# Antibody variants against the BRCT domain of Brevibacillus brevis DNA ligase

This site on the BRCT domain of Brevibacillus brevis DNA ligase offers little hydrophobic surface to bury. It is rich in lysine, serine, threonine and glycine, so a binder has to compete with water for flexible positive charges, hydroxyl groups and exposed backbone. The binder here is an antibody Fv. The structures are computed, and every effect on binding is a call made from a structure prediction model's assessment of the interface, not a measurement.

Target sequence: GADLPFSGKTIVLTGTLTQMSRQEAEEAIARLGGKVTGSVSKKTDLVIAGEKAGSKLEKAEKLGVAVMDEAGFLQVLESNA

Starting design: VH: EVQLVQSGAEVKKPGASVKVSCKASGYTFTDYFMHWVRQAPGQGLEWIGHIDPEDGYTTYRRKFQGRVTMTADTSTSTVYMELSSLRSEDTAVYYCARGVGESHDRALGYWGQGTLVTVSS VL: DVQVTQSPSSLSASVGDRVTITCRSSQSLLFGMGKNYLSWYLHKPGKAPQLLIYEASNLESGVPDRFSGSGSGTDFTLTISSLQPEDFATYYCQQLLLNPLTFGQGTKVEIK

The predicted pose of the binder on its target:
């Protein structure tokens, strides 16, 4: 419910995660109440950026959308295991 | 303006494969998922799956798992959908589609013109 | 999978009639604060589908205001306030909350 860290949040993944596959990341986000979407907009709640993140990261920065790196994402996952 | 232009109609025999292309223009190709949707004669619209062109990540509807492959070529801004082991029930018009504006993750607003694939003996 | 079911499957109407089509989802499509992941499309043979309504109730740019959407959660309605000759088509709802992004079975609106 409302207690999950990504509850009700739309999240964009960009770049390459080194500790998990894209599928694993999407499943983890869904388990924690979030929804992965394909593109960044003003309505996006969070961008999770891995290595070699491209234009989606640039757009997040331009629009002021919160960005989390892989280390931060892993900490959220560990805290909610 | 966003445009999605698809390859031309195909006639195939059962057991063959088909590869349909969708060339995108008017936006940053890697910023948006590309979806594929089909409509068989007398049937409704059916979502097949989508691809993230940035990293090639795909999600397919279970009934197509193992028979469909979507790929993206960022150098040409083109997505491909290949469907193998074709059956007569795969006869359909195949569409590529992208989300719209600020609500792009909540609707499919840009559509290709459709590609008729006919599977017959 | 989330199922969306339209009613009716078909209807006959005259130019000028008010037309109402319903879409019911097997689970709530409301996500976050007020975001209903439901869209409505018009589809004519030989043409690509055309988006009419997004987020259940928002009219897509360029779509005539005789079209409106309403509802939240599991029950949604598309209304055409005064049917025009160009509105004879098949209409689809689609949920976009969870993969697979399923469509309703369609509602064919035919001229009486």
């Amino acid at each position: 419910g409302a207690d999950l860290p990504f509850s009700g949040k739309t999240i964009v993944l960009t770049g390459t995660l080194t500790q998990m596959s894209r599928q694993e990341a999407e499943e983890a986000i869904a388990r924690l109440g979030g929804k992965v979407t394909g593109s960044v907009s003003k309505k996006t709640d969070l961008v999770i950026a891995g290595e070699k993140a491209g234009s989606k990261l640039e757009k997040a920065e331009k629009l002021g959308v919160a960005v989390m790196d892989e280390a931060g994402f892993l900490q959220v996952l560990e805290s909610n295991a | 303006e966003v445009q999605l232009v698809q390859s031309g109609a195909e006639v195939k025999k059962p057991g063959a494969s088909v590869k349909v292309s969708c060339k995108a223009s008017g936006y940053t190709f890697t910023d948006y998922f590309m979806h594929w949707v089909r409509q068989a004669p007398g049937q409704g619209l059916e979502w097949i799956g989508h691809i993230d062109p940035e990293d090639g990540y795909t999600t397919y509807r279970r009934k197509f798992q193992g028979r469909v492959t979507m790929t993206a070529d960022t150098s040409t801004s083109t997505v491909y959908m290949e469907l193998s082991s074709l059956r007569s029930e795969d006869t359909a018009v195949y569409y590529c589609a992208r989300g719209v504006g600020e609500s792009h993750d909540r609707a499919l607003g840009y559509w290709g013109q459709g590609t008729l694939v006919t599977v017959s003996s | 999978d989330v199922q969306v079911t339209q009613s009716p499957s078909s209807l006959s109407a005259s130019v000028g009639d008010r037309v109402t089509i319903t879409c019911r989802s097997s689970q709530s499509l409301l996500f976050g604060m007020g975001k209903n992941y439901l869209s409505w499309y018009l589809h004519k043979p030989g043409k690509a589908p055309q988006l009419l309504i997004y987020e259940a109730s928002n009219l897509e740019s360029g779509v005539p205001d005789r079209f409106s959407g309403s509802g939240s959660g599991t029950d949604f309605t598309l209304t055409i306030s005064s049917l025009q000759p160009e509105d004879f088509a098949t209409y689809y709802c689609q949920q976009l909350l969870l993969n697979p992004l399923t469509f309703g079975q369609g509602t064919k609106v035919e001229i009486k």

Numbering runs sequentially along each chain and follows no antibody scheme. Each variant is made from, and compared with, the reference, meaning the best design up to that point.

## 1. Heavy-chain H104N

Scored heavy-chain H104N. Predicted verdict: a large gain. In CDR-H3, H104 hydrogen-bonds to the side chain and backbone of target S39 and rests against S39 and S41. Asparagine instead hydrogen-bonds to target S41 and T44 and lies against T37. Its compact amide, both donor and acceptor, probably fits this cluster of hydroxyls better than the ring does. Elsewhere, the contact between heavy-chain E54 and target K56 becomes a salt bridge. This variant becomes the reference.

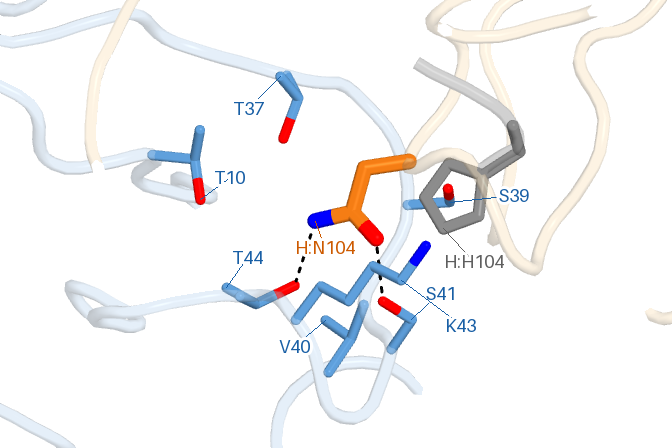
Heavy-chain H104N near target T37, S39, S41 and T44, with the old side chain gray, the new one orange and target residues blue. Only one of the repeated predictions is pictured each time, with dashes for its possible hydrogen bonds; the discussion ignores those that don't recur across predictions.

## 2. Heavy-chain N104Y

In the presence of heavy-chain N104Y, predicted binding appears greatly diminished. The amide that bonds to target S41 and T44 is gone, and the model finds no reliable placement for the antibody. Tyrosine also forms hydrogen bonds, but it is probably too long and bulky for this spot. The reference keeps N104.

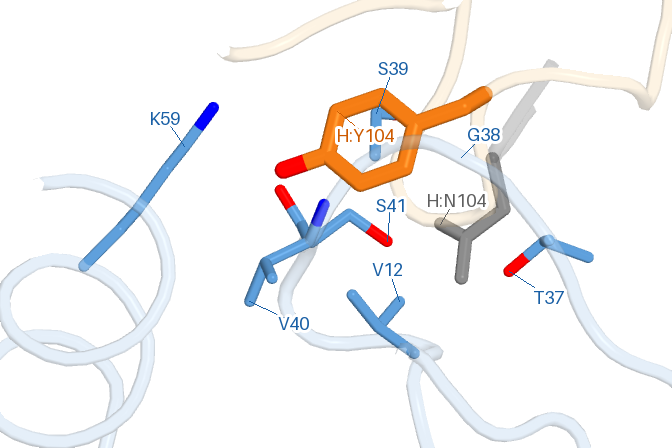
Heavy-chain N104Y laid onto the earlier design's pose, near target T37, G38, S39 and S41.

## 3. Heavy-chain D105P and light-chain L97T

With heavy-chain D105P and light-chain L97T, computed binding comes out far weaker than for the reference. There, heavy-chain D105 hydrogen-bonds to the backbone of target G38, and the backbone of light-chain L97 in CDR-L3 bonds to target K35. The variant has no dependable pose. Proline removes a polar side chain and may distort CDR-H3, but the effects of the replacements cannot be separated. Neither is kept.

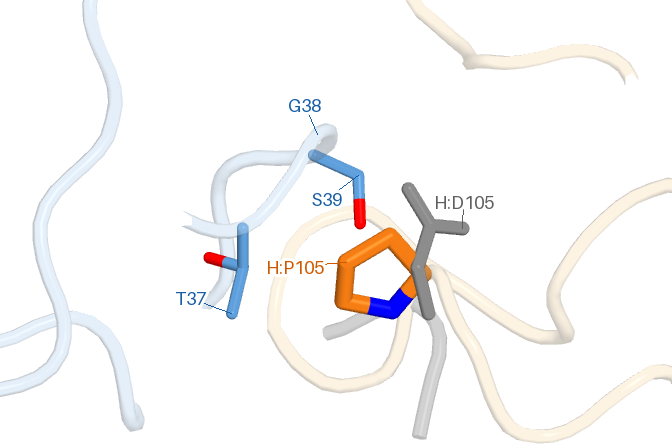
Heavy-chain D105P laid onto the earlier design's pose, beside target T37, G38 and S39.

## 4. Heavy-chain F33Y and E54A

Modelled binding with heavy-chain F33Y and E54A worsens sharply. In the reference, F33 in CDR-H1 covers target T37 and G38. E54 in CDR-H2 hydrogen-bonds to target T14 and the G15 backbone and pairs with K56. The variant docks differently, with both new residues only grazing target K43, and the tyrosine also D45. Either the lost carboxylate or the added hydroxyl could upset the original arrangement. Both replacements are dropped.

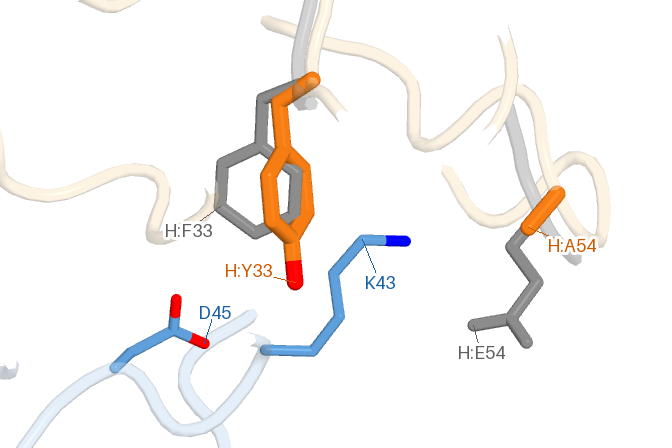
Heavy-chain F33Y and E54A near target K43 and D45, with the old binder laid onto the new pose.

## 5. Heavy-chain Y32L and D105Y

Under heavy-chain Y32L and D105Y, binding is predicted to be much worse. The variant gives up the CDR-H1 ring that lies on target S39 and puts a bulky ring where aspartate bonds to the target G38 backbone. No trustworthy pose emerges, so the contacts cannot show which change matters more. The reference stands.

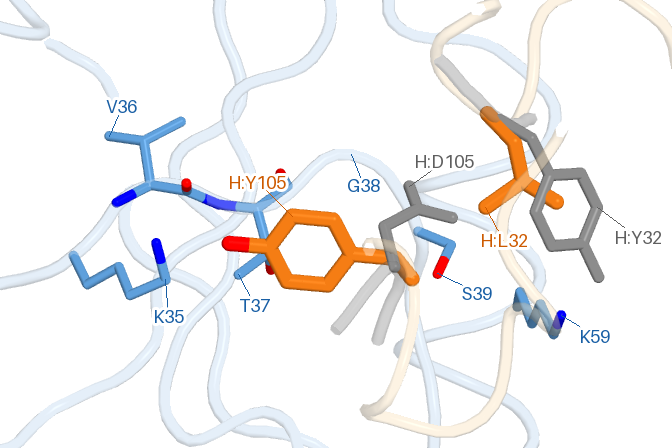
Heavy-chain Y32L and D105Y laid onto the earlier design's pose, near target T37, G38, S39 and K59.

## 6. Heavy-chain F33W and D105N

Per the model, heavy-chain F33W with D105N probably impairs recognition of the target severely. Both original residues meet the target strand around G38, and the variant cannot be placed with confidence. Tryptophan may be too large to lie so close to the backbone, while asparagine keeps the shape of aspartate but loses its charge. Neither effect is isolated, and neither replacement carries forward.

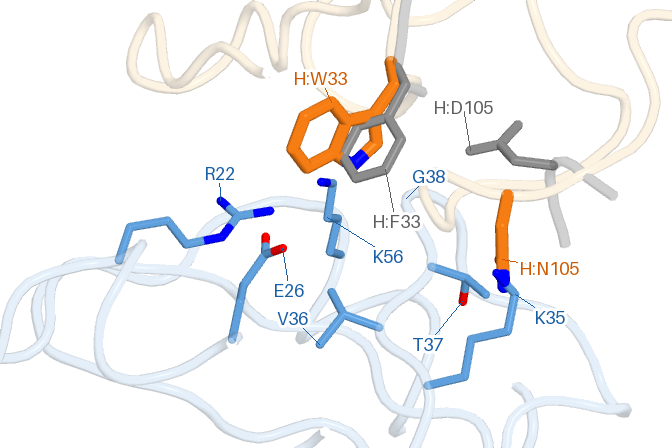
Heavy-chain F33W and D105N laid onto the earlier design's pose, near target R22, K35, T37 and G38.

## 7. Heavy-chain Y57R

Scored heavy-chain Y57R. Predicted verdict: a large loss. Y57 in CDR-H2 lies across R22, Q23 and E26 of a target helix. With arginine, the antibody shifts to another pose, in which the new residue hydrogen-bonds to the backbone of target G8. The loss of the ring's broad face is a likely cause, and a positive charge beside target R22 may add to it. The reference keeps Y57.

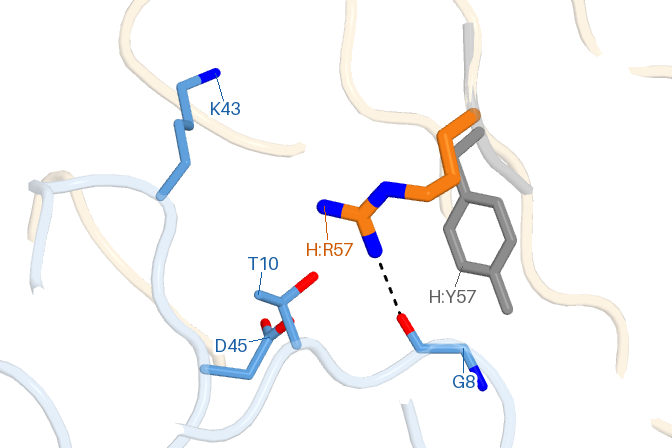
Heavy-chain Y57R near target G8, T10, K43 and D45, with the old binder laid onto the new pose.

## 8. Light-chain Y37W

In the presence of light-chain Y37W, predicted binding appears enhanced. The CDR-L1 tyrosine touches only target K35, whereas tryptophan also reaches T10 and T37. Heavy-chain D105 gains a contact with target T37 as well. The larger ring plausibly makes better use of the threonine methyl groups and the hydrocarbon stem of lysine, which are scarce nonpolar surface here. This variant becomes the reference.

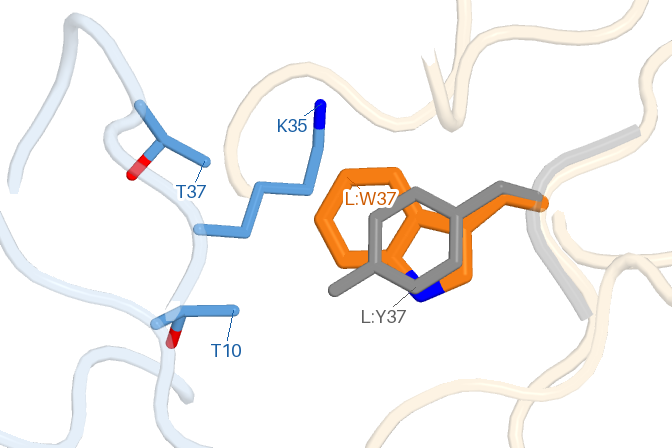
Light-chain Y37W beside target T10, K35 and T37.

## 9. Heavy-chain N104G

With heavy-chain N104G, computed binding comes out far weaker than for the reference, where the asparagine now hydrogen-bonds to target T10, T37 and T44. Glycine has no side chain to offer and may loosen the loop, and the model settles on no firm pose. Taken with the histidine and tyrosine results, this suggests a need for a polar side chain of modest size. N104 stays.

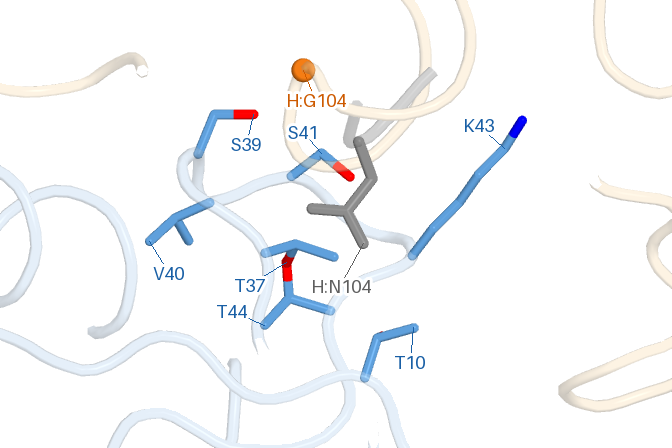
Heavy-chain N104G laid onto the earlier design's pose, near target T10, T37, S41 and T44.

## 10. Heavy-chain E54N and S103W

Predicted binding with heavy-chain E54N and S103W worsens greatly. Asparagine is shorter than glutamate and cannot form its salt bridge with target K56. S103 in CDR-H3 only brushes target K43, but tryptophan adds considerable bulk next to heavy-chain N104. The variant's placement is uncertain, and either replacement could be responsible. Both are dropped.

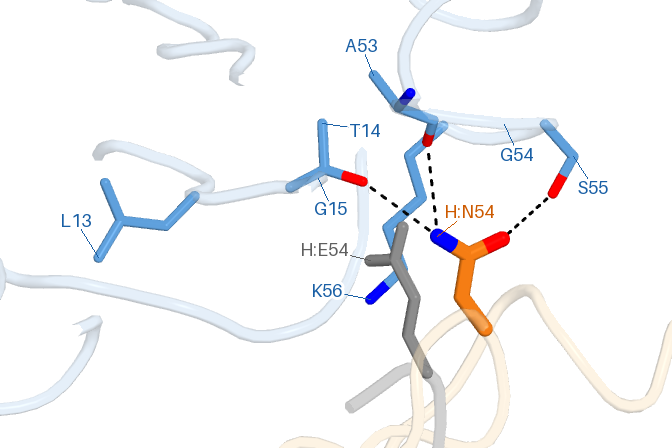
Heavy-chain E54N near target T14, G15, S55 and K56.

## 11. Light-chain E55G

Under light-chain E55G, modelled binding is much worse. The CDR-L2 glutamate forms a salt bridge with target K43, while glycine makes no lasting contact. The effect reaches the other chain: heavy-chain E54 loses its hydrogen bond to the target G15 backbone, and heavy-chain N104 loses those to target T37 and T44. The charge pair therefore seems to help position the whole Fv. The reference keeps light-chain E55.

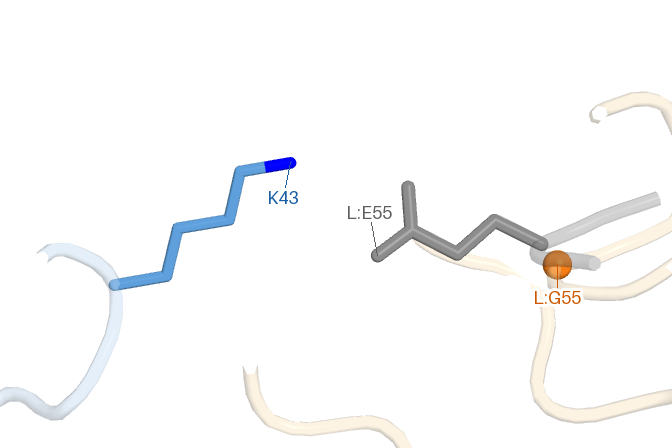
Light-chain E55G beside target K43.

## 12. Heavy-chain F33H

Per the model, heavy-chain F33H probably impairs recognition of the target severely. Phenylalanine covers target T37 and G38, but histidine retains only G38. Heavy-chain D105 also loses a hydrogen bond to the target S39 backbone, and light-chain F31 loses contact with target G33. A smaller, more polar ring is likely a poorer cover for this strand. Heavy-chain F33 stays.

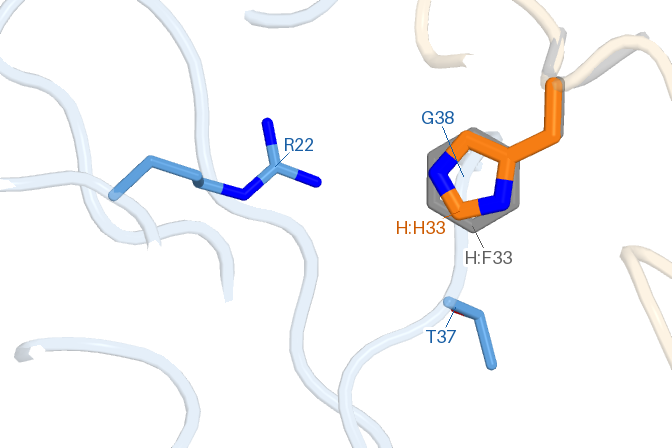
Heavy-chain F33H near target R22, T37 and G38.

## 13. Light-chain Y54R

Scored light-chain Y54R. Predicted verdict: a large loss. This framework tyrosine only skims target K43, and the variant yields no reliable pose, so the contacts alone do not explain the result. Arginine may repel that lysine or compete with it for neighbouring light-chain E55. The reference is unchanged.

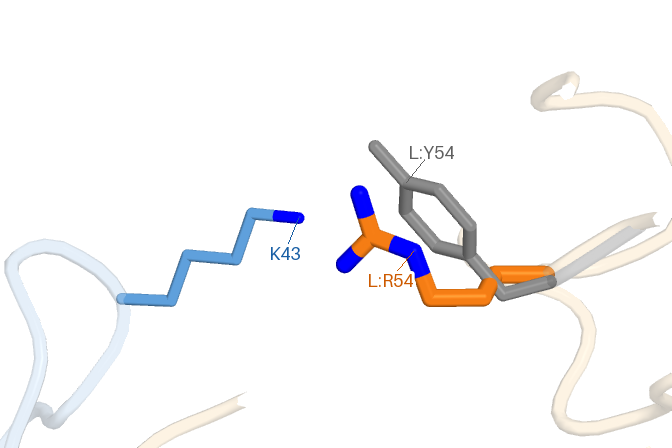
Light-chain Y54R laid onto the earlier design's pose, beside target K43.

## 14. Heavy-chain E54Y and light-chain L96E

In the presence of heavy-chain E54Y and light-chain L96E, computed binding appears greatly diminished. Tyrosine removes the carboxylate that engages target T14, G15 and K56. Light-chain L96 bonds to target K35 through its backbone, so an acidic side chain there need not reach the lysine. The model cannot dock the variant convincingly, and the share of each replacement is unknown. Neither is kept.

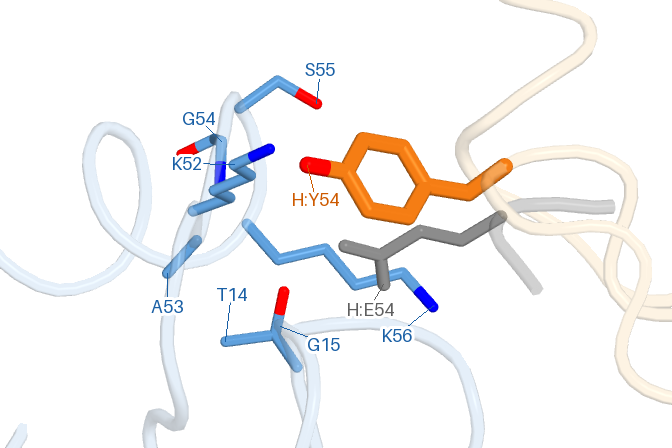
Heavy-chain E54Y near target T14, G15, K52 and K56.

## 15. Heavy-chain Y57S

With heavy-chain Y57S, predicted binding comes out far weaker than for the reference. Serine keeps a hydroxyl but lacks the ring that spans target R22, Q23 and E26, and no well-defined complex results. Because serine is neutral, charge repulsion cannot be the whole explanation at this position, and lost packing fits both this variant and the arginine one. Y57 stays.

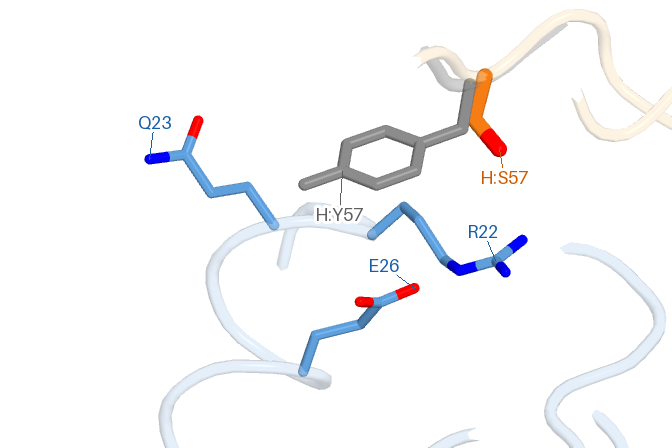
Heavy-chain Y57S laid onto the earlier design's pose, beside target R22, Q23 and E26.

## 16. Light-chain L96D

Modelled binding with light-chain L96D worsens. The backbone hydrogen bond to target K35 survives, but the aspartate gains no salt bridge. Meanwhile the CDR-H3 contacts rearrange. Heavy-chain S103 picks up hydrogen bonds to target S41 and T44, heavy-chain N104 loses those to T37 and T44, and heavy-chain D105 loses its bond to the S39 backbone. The leucine may therefore act indirectly, by supporting that loop. It stays in the reference.

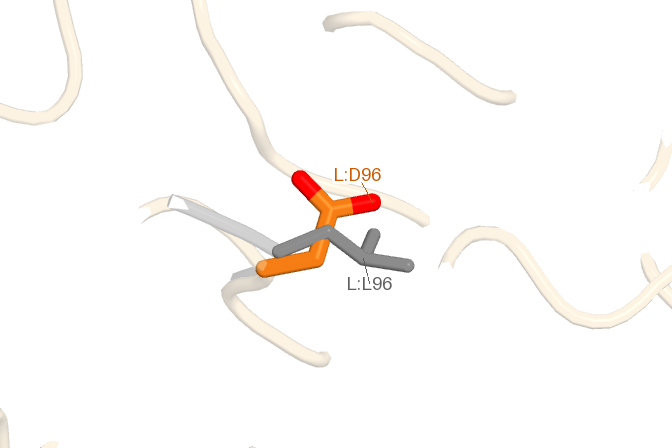
Light-chain L96D, with no target residue close enough to be drawn.

## 17. Heavy-chain Y57N

Under heavy-chain Y57N, binding is expected to be much worse. The ring that lies on target R22, Q23 and E26 is removed, and the model again reaches no secure pose. Although these helix residues are polar, a small amide apparently cannot stand in for a flat surface laid along their side chains. The replacement is dropped.

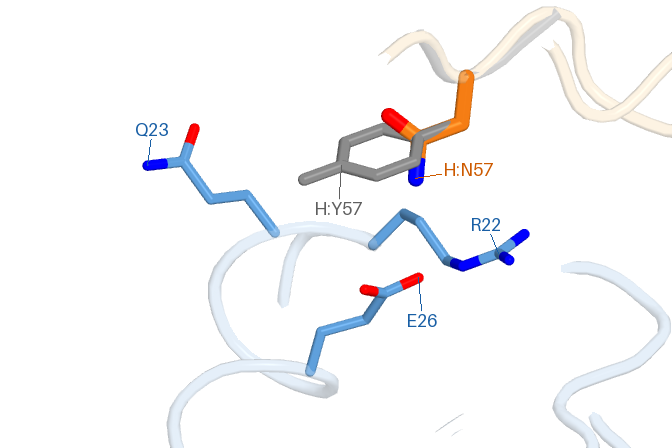
Heavy-chain Y57N laid onto the earlier design's pose, beside target R22, Q23 and E26.

## 18. Light-chain M33K and K35Y

Per the model, light-chain M33K with K35Y probably enhances recognition of the target. Neither original CDR-L1 residue makes a consistent contact. The new lysine forms a salt bridge with target D45, and the new tyrosine rests against target K43. In exchange, heavy-chain N104 loses its hydrogen bond to target T37, and heavy-chain D105 loses its contacts with T37 and the S39 backbone. The added contacts seem to outweigh these losses, though neither replacement can be credited alone. Both are carried forward.

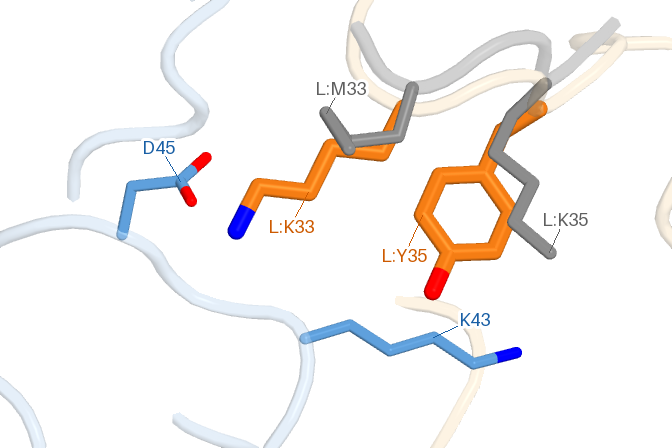
Light-chain M33K and K35Y beside target K43 and D45.

## The resulting design

The best design is variant 18, which combines heavy-chain H104N with light-chain M33K, K35Y and Y37W. Its predicted binding is far better than that of the starting design, and its interface is modelled with confidence.

Final design: VH: EVQLVQSGAEVKKPGASVKVSCKASGYTFTDYFMHWVRQAPGQGLEWIGHIDPEDGYTTYRRKFQGRVTMTADTSTSTVYMELSSLRSEDTAVYYCARGVGESNDRALGYWGQGTLVTVSS VL: DVQVTQSPSSLSASVGDRVTITCRSSQSLLFGKGYNWLSWYLHKPGKAPQLLIYEASNLESGVPDRFSGSGSGTDFTLTISSLQPEDFATYYCQQLLLNPLTFGQGTKVEIK

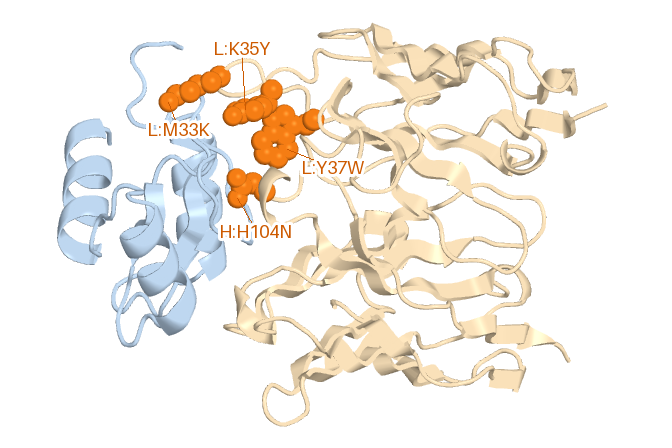
The whole final complex, with the target pale blue, the binder pale orange and the side chains that differ from the start as orange spheres.

## What this target wants from a binder

The predictions favor acidic side chains placed directly against the target's basic ones. Light-chain E55, paired with target K43, has the clearest support. Heavy-chain D52, E54 and D55 form an acidic patch against target R22 and K56, although E54 is only replaced alongside other residues and the other two are untested.

They also favor aromatic rings matched to each surface: phenylalanine at heavy-chain 33 over target T37 and G38, tyrosine at heavy-chain 57 along the helix, and tryptophan at light-chain 37 against target K35 and T37. At heavy-chain 104, asparagine suits the target's serines and threonines far better than histidine, tyrosine or glycine. Lysine at light-chain 33 and tyrosine at light-chain 35, taken together, extend the interface over target D45 and K43.

The predictions disfavor removing the ring at heavy-chain 57, histidine at heavy-chain 33 and arginine at light-chain 54. Every variant that replaces heavy-chain D105 also fares poorly, though always with a second replacement present. Negative charge is not favored everywhere on this lysine-rich site: at light-chain 96, which meets the target through its backbone, leucine is predicted to serve better than aspartate.